Fitting a nanobody to a DUF6950 protein

How does a binder grip a surface that offers so much backbone and so few large side chains? This site on a DUF6950 domain-containing protein from Methylocella silvestris combines glycine-rich strands and loops with a helix, and carries charges of both signs. The binder is a 126-residue nanobody.

Target: MTLEDYLRAAAARPFRWGECDCCLFVADWIKAVHGFDVANGWRGAYSDERGARRALVMSGGLVRLMSLRMQAHGLAPTDTPRPGDIGVVEATAGATAAIRGGRGWICKTPEGIGASPFRVIGAWSI

Starting nanobody: QVQLVESGGGLVQAGGSLRLSCAASGRTFDIYYVGWFRQAQGKEREFVATILFLVEISYYTNSVKGRFTISRDDATNTVYLQMNSLKPEDTAIYYCAAGDSPIWNPLESPGSYDYWGQGTQVTVSS

Co-folded model of the target and the binder:
């Protein structure tokens, strides 16, 4: 599956916490590329923003959670992310999971899929 | 406000090529993506291709993949649709459309676009 095909399908899915949200948007992309689920045990574990934030706090924060999950699945960090790689970026509302585009970072939001230059906190090769 | 002007349409033999241009003027710094739609006589307007500026991703409807290429010239605020191997079925009025938000919904939907050009006729003879 190409990134273009994935984004086309993902744009048609409503945003729902614990089913299709900013983190699961990235996990679903990794699953489409590699066939494994970095969000295993996370899906359906929360149902609103407050529940998602509480779960991330209990996990030590998004960056730490992503680092551990990427390492557990053999996905190497990178300082030079290419289109289709993934990362954690600094969005207005805080750290957010994202997919790298050509020049910016792509996120799933309640309003739709969006892109911005966002400051990178960490990134991994997919 | 943004104004879009299409050009480059005309009559061409089957198997031939045309390049359409979509020139944007006005508040063009607010434009995040440009798409092409087409409408054959008696039919609904249909999606052809879209280019997302920041992330540098292009989408195509299946019937034009491999034959059409959408591209952007940042310096002139112009988006092109290179149409090769034209078929009589490609005969239509071609419209360019622009989205003024970094957030997008399904790009195949005309409702995802905020500005529209007046159209340019493409006629492909047998």
């Amino acid at each position: 599956m190409t990134l273009e095909d994935y984004l086309r399908a993902a744009a048609a899915r409503p945003f729902r916490w614990g089913e299709c949200d900013c983190c699961l948007f990235v996990a679903d992309w990794i699953k489409a590329v590699h066939g494994f689920d970095v969000a295993n045990g996370w899906r359906g574990a929360y149902s609103d923003e407050r529940g998602a934030r509480r779960a991330l706090v209990m996990s030590g924060g998004l960056v730490r959670l992503m680092s551990l999950r990427m390492q557990a699945h053999g996905l190497a960090p990178t300082d030079t992310p290419r289109p289709g790689d993934i990362g954690v970026v600094e969005a207005t509302a805080g750290a957010t999971a994202a997919i790298r585009g050509g020049r910016g970072w792509i996120c799933k939001t309640p309003e739709g899929i969006g892109a911005s230059p966002f400051r990178v906190i960490g990134a991994w090769s997919i | 406000q943004v104004q879009l002007v299409e050009s480059g349409g005309g009559l061409v033999q089957a198997g031939g090529s045309l390049r359409l241009s979509c020139a944007a003027s006005g508040r063009t710094f607010d434009i995040y993506y440009v798409g092409w739609f087409r409408q054959a006589q008696g039919k609904e307007r249909e999606f052809v291709a879209t280019i997302l500026f920041l992330v540098e991703i292009s989408y195509y409807t299946n019937s034009v993949k491999g034959r059409f290429t959408i591209s952007r010239d940042d310096a002139t605020n112009t988006v092109y649709l290179q149409m090769n191997s034209l078929k009589p079925e490609d005969t239509a009025i071609y419209y360019c459309a622009a989205g003024d938000s970094p957030i997008w919904n399904p790009l195949e939907s005309p409702g995802s676009y905020d500005y529209w050009g007046q159209g340019t006729q493409v006629t492909v003879s047998s």

Every structure and outcome here is computed, and none is measured. Numbering runs sequentially along each chain, with no antibody scheme, and residues are the binder's unless marked as the target's. Each candidate is made from, and compared with, the incumbent, the best design so far.

In CDR2, V55 rests against target G101 and I106 and shares a backbone hydrogen bond with target G102. Is the V55A candidate predicted to bind worse?

Result: No, better, and it becomes the incumbent. Alanine keeps the bond and the contact with target I106. Neighbouring L54 trades packing on target G104 for a backbone bond to it, while I103 and N105 reach target I113 and A11, respectively. A smaller side chain may let the backbones fit more closely.

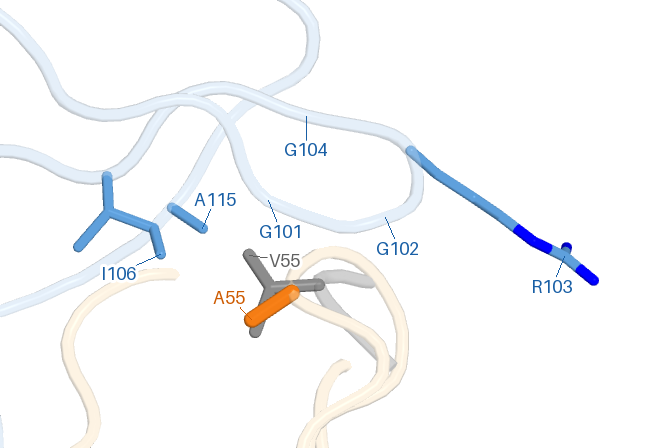
V55A near target G101, G102 and I106, with the old side chain gray, the new one orange and target residues blue. Here and below, any dashes link polar atoms that lie close in one sampled model; only those that persist from model to model count as bonds in the text.

L54 bonds through its backbone to target R103 and G104 and lies against target A115 and S116. S58 grazes target E4. In CDR3, N105 touches target A11 and G112 and hydrogen-bonds to the target I113 backbone. Do L54I, S58I and N105D together improve, impair or maintain predicted binding?

Result: They likely impair it and are dropped. All three positions keep their contacts, which leaves the loss unexplained.

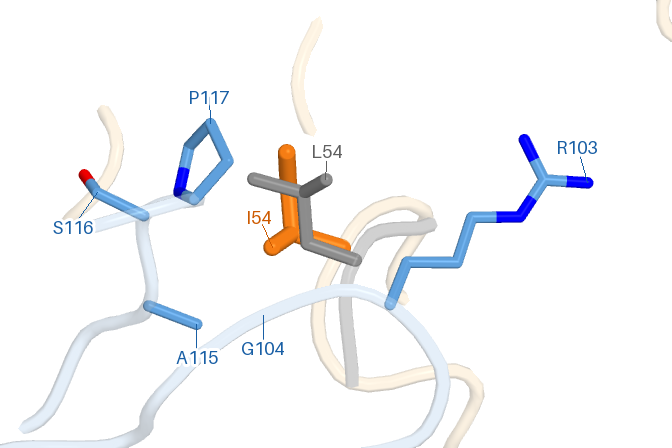
L54I beside target R103, G104, A115 and S116.

Consider E56D in CDR2, where glutamate packs against target G102 and R103 and forms a salt bridge with that arginine. Does it raise, lower or preserve predicted binding?

Result: It roughly preserves it, and the incumbent stays. The shorter aspartate touches only target G102, suggesting that the salt bridge contributes little on balance.

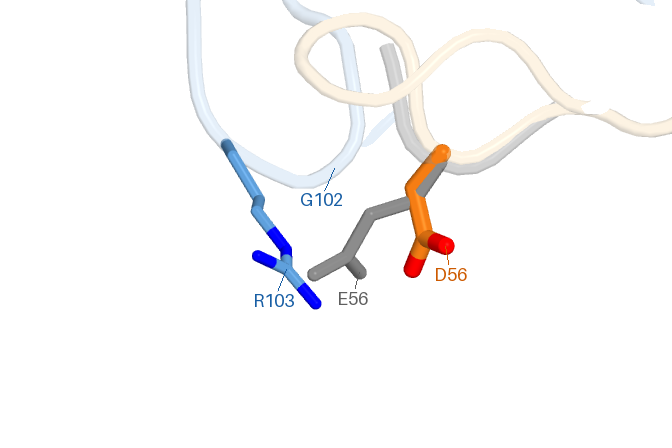
E56D with target G102 and R103.

Y59, in CDR2, leans on the target helix at E4 and R8. How does Y59L affect the computed favourability of binding?

Result: It goes down, so tyrosine stays. Leucine reaches target E4 but not R8, and N105 loses its bond to target I113. The aromatic ring probably spans this stretch of helix better.

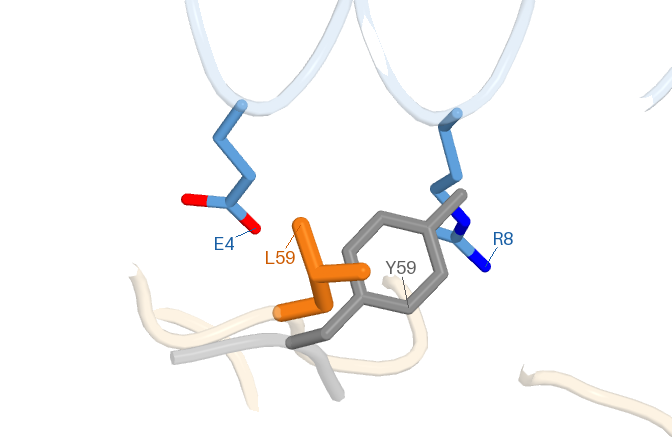
Y59L facing target E4 and R8.

L54 has backbone bonds to target R103 and G104, P102 in CDR3 has one to target A115, and N105 engages target A11, G112 and I113. How should a candidate with L54I, P102A and N105G rank against the incumbent in predicted binding?

Result: Below it. Alanine keeps its bond, but I54 loses the one to target G104, and G105 makes no steady contact. Either loss could matter, though the mutations cannot be judged separately.

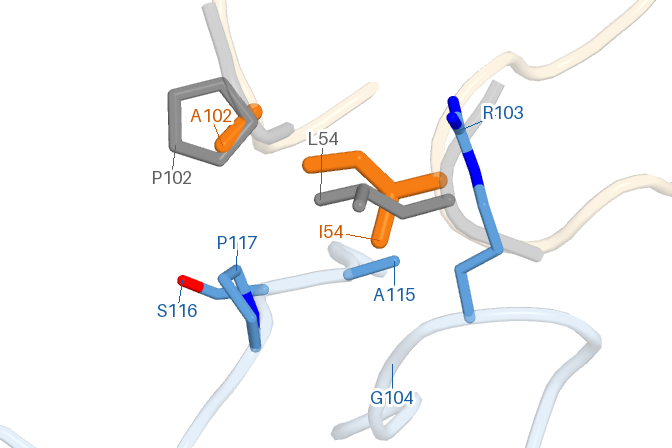
L54I and P102A near target R103, G104, A115 and S116.

Y32, in CDR1, just brushes target A115. E56 pairs with target R103, and P102 bonds to the target A115 backbone. Is predicted binding better after Y32H, E56S and P102D, or not?

Result: Not better, but far worse. Histidine still brushes target A115, serine gives up the salt bridge, and aspartate adds a hydrogen bond to target S116. W104 loses contact with target A115 and N105 with target G112, so CDR3 may sit less snugly. No single mutation can be blamed, and none is kept.

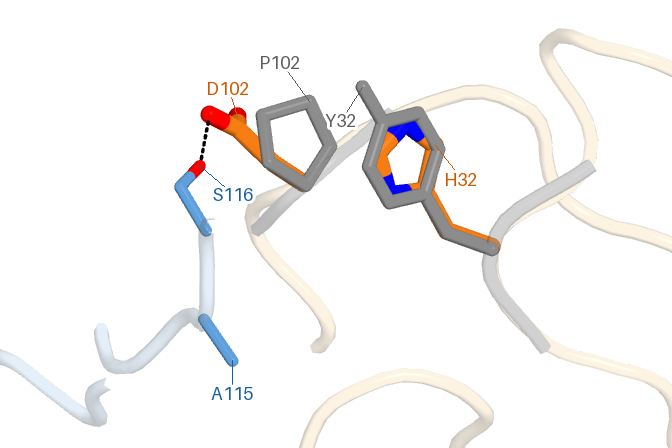
P102D and Y32H beside target A115 and S116.

I57, in CDR2, rests on target L3 and E4. In CDR3, I103 covers target G112 and I113, and N105 meets target A11, G112 and I113. Is a candidate with I57V, I103K and N105D expected to bind worse?

Result: Yes, far worse, and it is set aside. Valine touches target E4 and L7, lysine touches only target E111, and aspartate loses target A11. Putting charges against the target strand may be costly, since burying them strips away water, but the three mutations are confounded.

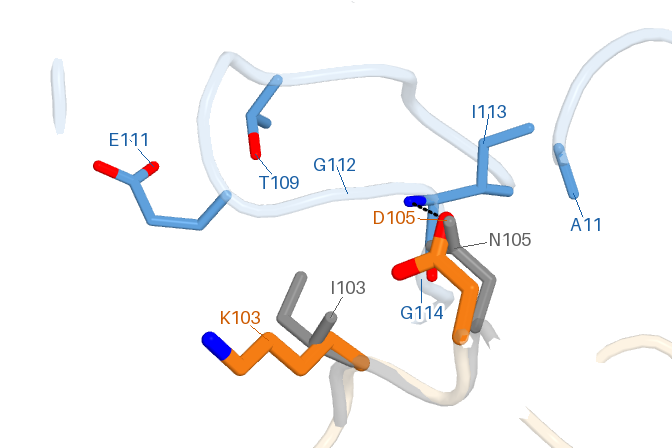
N105D and I103K near target A11, E111, G112 and I113.

W104, in CDR3, lies across target I106, I113, G114 and A115, with a backbone bond to target I113. Nearby, P102 bonds to target A115 and N105 to target I113. Would P102S, W104Q and N105T improve, impair or maintain modelled binding?

Result: They likely impair it severely, and the incumbent stands. The candidate cannot be placed reliably, so its contacts are unknown. Losing the broad tryptophan ring is a plausible cause, though it is not isolated here.

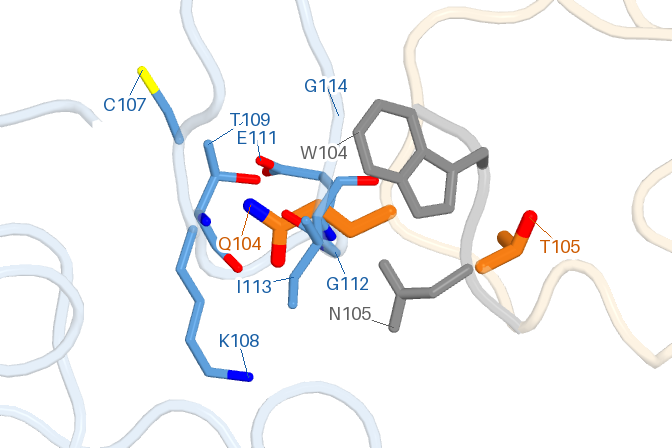
W104Q and N105T laid onto the earlier design's pose, near target G112, I113 and G114.

Consider I103E alone, replacing the isoleucine that covers target G112 and I113. Does it raise, lower or preserve predicted binding?

Result: It lowers it sharply, so isoleucine stays. Glutamate touches target E111 and G112 but loses I113. The candidate with lysine here also fares badly, which suggests a preference for a nonpolar side chain over either charge.

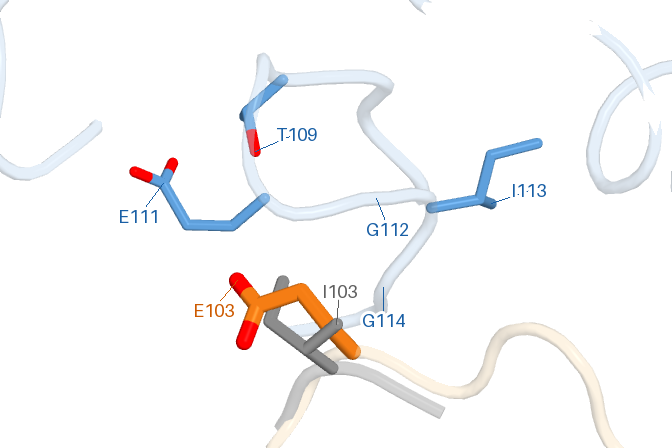
I103E alongside target E111, G112 and I113.

I57 meets the target helix at L3 and E4. How is the computed favourability of binding affected by I57E?

Result: It goes down steeply, and the mutation is dropped. Glutamate still touches target L3 but brings its negative charge close to target E4. Repulsion and the loss of hydrophobic surface probably both contribute.

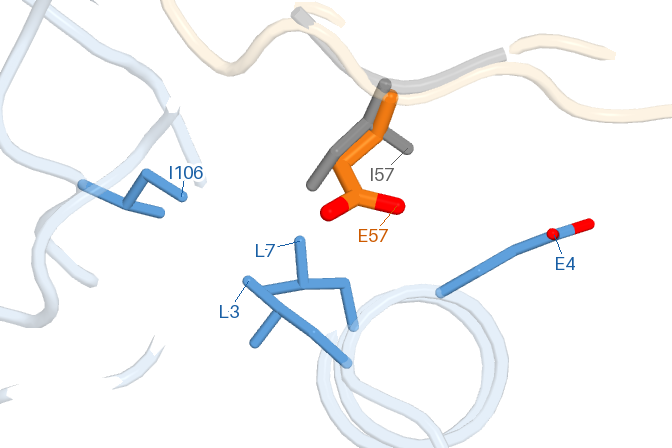
I57E among target L3, E4, L7 and I106.

P102 holds target A115 by a bond between backbones. How should the P102Y candidate rank against the incumbent in predicted binding?

Result: Below it. Tyrosine keeps the bond and adds packing against target G114 and A115, so its own contacts do not explain the decline. Proline may help by restricting the loop's shape.

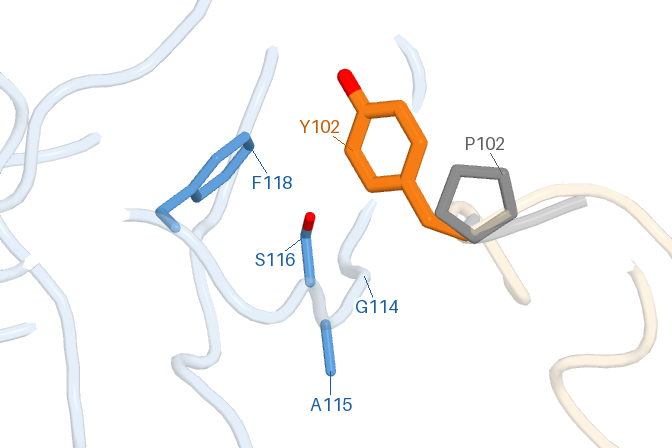
P102Y near target G114, A115 and S116.

Y32 makes only glancing contact with target A115. Is predicted binding better after Y32V, or not?

Result: Not better. It is far worse, with no dependable model of the complex, and tyrosine stays. So slight a contact hardly explains so large an effect. The ring may instead support the nanobody's own binding loops.

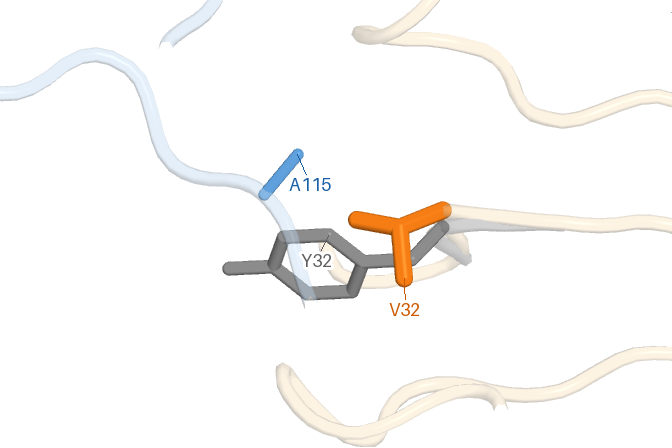
Y32V with target A115.

E108, in CDR3, forms a salt bridge with target R8 in the starting design but has no steady target contact in the incumbent. Is the E108F candidate expected to bind worse?

Result: No, better, and it becomes the incumbent, carrying V55A and E108F. Phenylalanine only skims target R8, while I103 gains contact with target E111. These small changes leave the reason uncertain, although shedding a charge that has no steady partner may help.

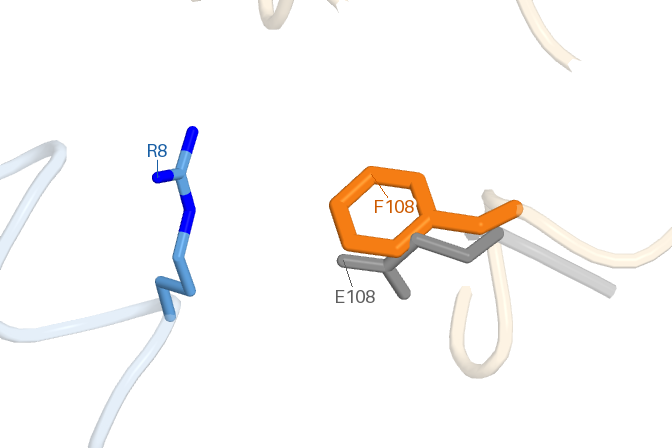
E108F beside target R8.

In this new incumbent, P102 still bonds to the target A115 backbone. Does P102Y improve, impair or maintain predicted binding here?

Result: It likely impairs it, and proline stays. Tyrosine retains the bond, this time without extra packing. A loss in both backgrounds fits a structural role for proline.

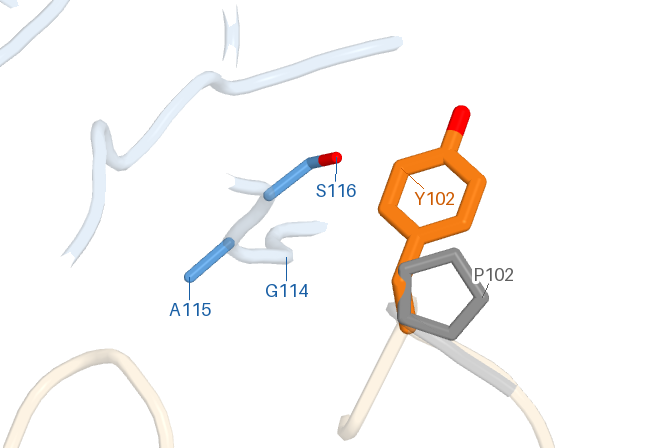
P102Y in the F108 background, near target G114, A115 and S116.

Consider E56D in the same incumbent, where glutamate still touches target G102 and pairs with target R103. Does it raise, lower or preserve modelled binding?

Result: It approximately preserves it and is not adopted. Aspartate again keeps only target G102, and the salt bridge again looks dispensable.

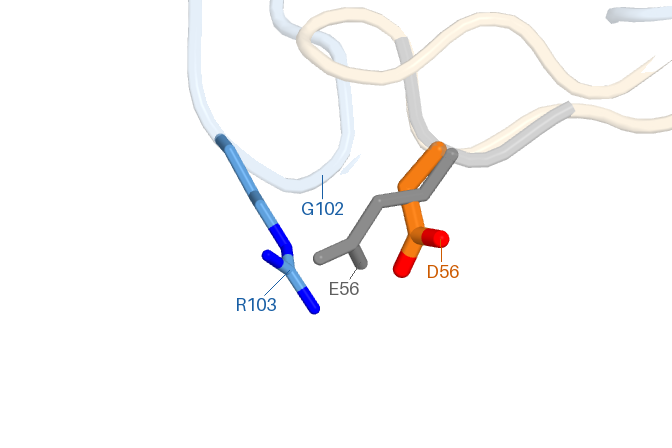
E56D in the F108 background, with target G102 and R103.

E56 contacts target G102 and R103, I57 rests on target L3 and E4, and P106 in CDR3 has no lasting target contact. How do E56D, I57V and P106N together affect the computed favourability of binding?

Result: It goes up, and all three are kept. Aspartate touches target G102, valine shifts to target L7, and N106 makes no steady contact. N105 moves its hydrogen bond from the backbone of target I113 to that of target E111. Since E56D alone is about neutral, the gain may come from a better fit at the helix, a reshaped CDR3 or the combination.

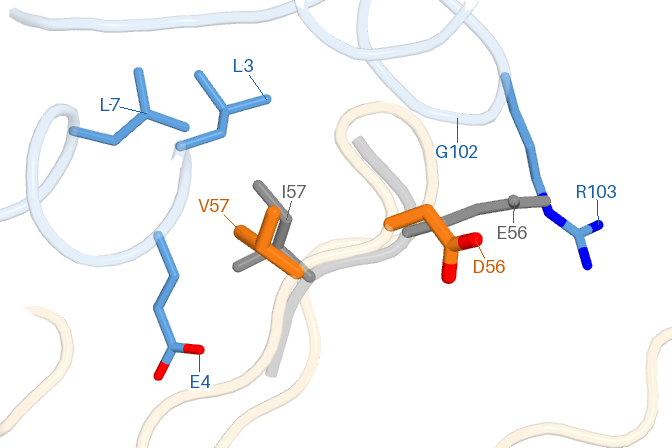
I57V and E56D with target L3, E4, L7, G102 and R103.

This candidate is the best overall, carrying V55A, E56D, I57V, P106N and E108F. It is predicted to bind far better than the starting design, with moderate confidence in the modelled interface.

Final nanobody: QVQLVESGGGLVQAGGSLRLSCAASGRTFDIYYVGWFRQAQGKEREFVATILFLADVSYYTNSVKGRFTISRDDATNTVYLQMNSLKPEDTAIYYCAAGDSPIWNNLFSPGSYDYWGQGTQVTVSS

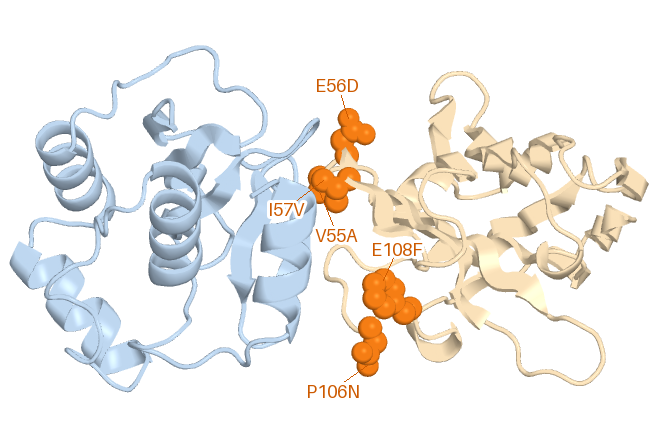
The final complex, with the target pale blue, the binder pale orange and side chains that differ from the start as orange spheres.

The predictions favour a binder that pairs backbone with backbone: L54 and A55 along the target loop from G102 to G104, and P102 and W104 along the target strand at A115 and I113. Around these bonds they favour small alanine at 55, proline at 102 and nonpolar isoleucine at 103. L54, the broad ring of W104 and neutral, polar N105 also look worth keeping, though that evidence comes from combined mutations.

Against the target helix, they favour tyrosine at 59, a hydrophobic residue at 57 and phenylalanine over glutamate at 108. Either acidic residue serves at 56. They argue against glutamate at 57 or 103, against exchanging P102 for bulky tyrosine, and against treating Y32 as expendable because it hardly meets the target.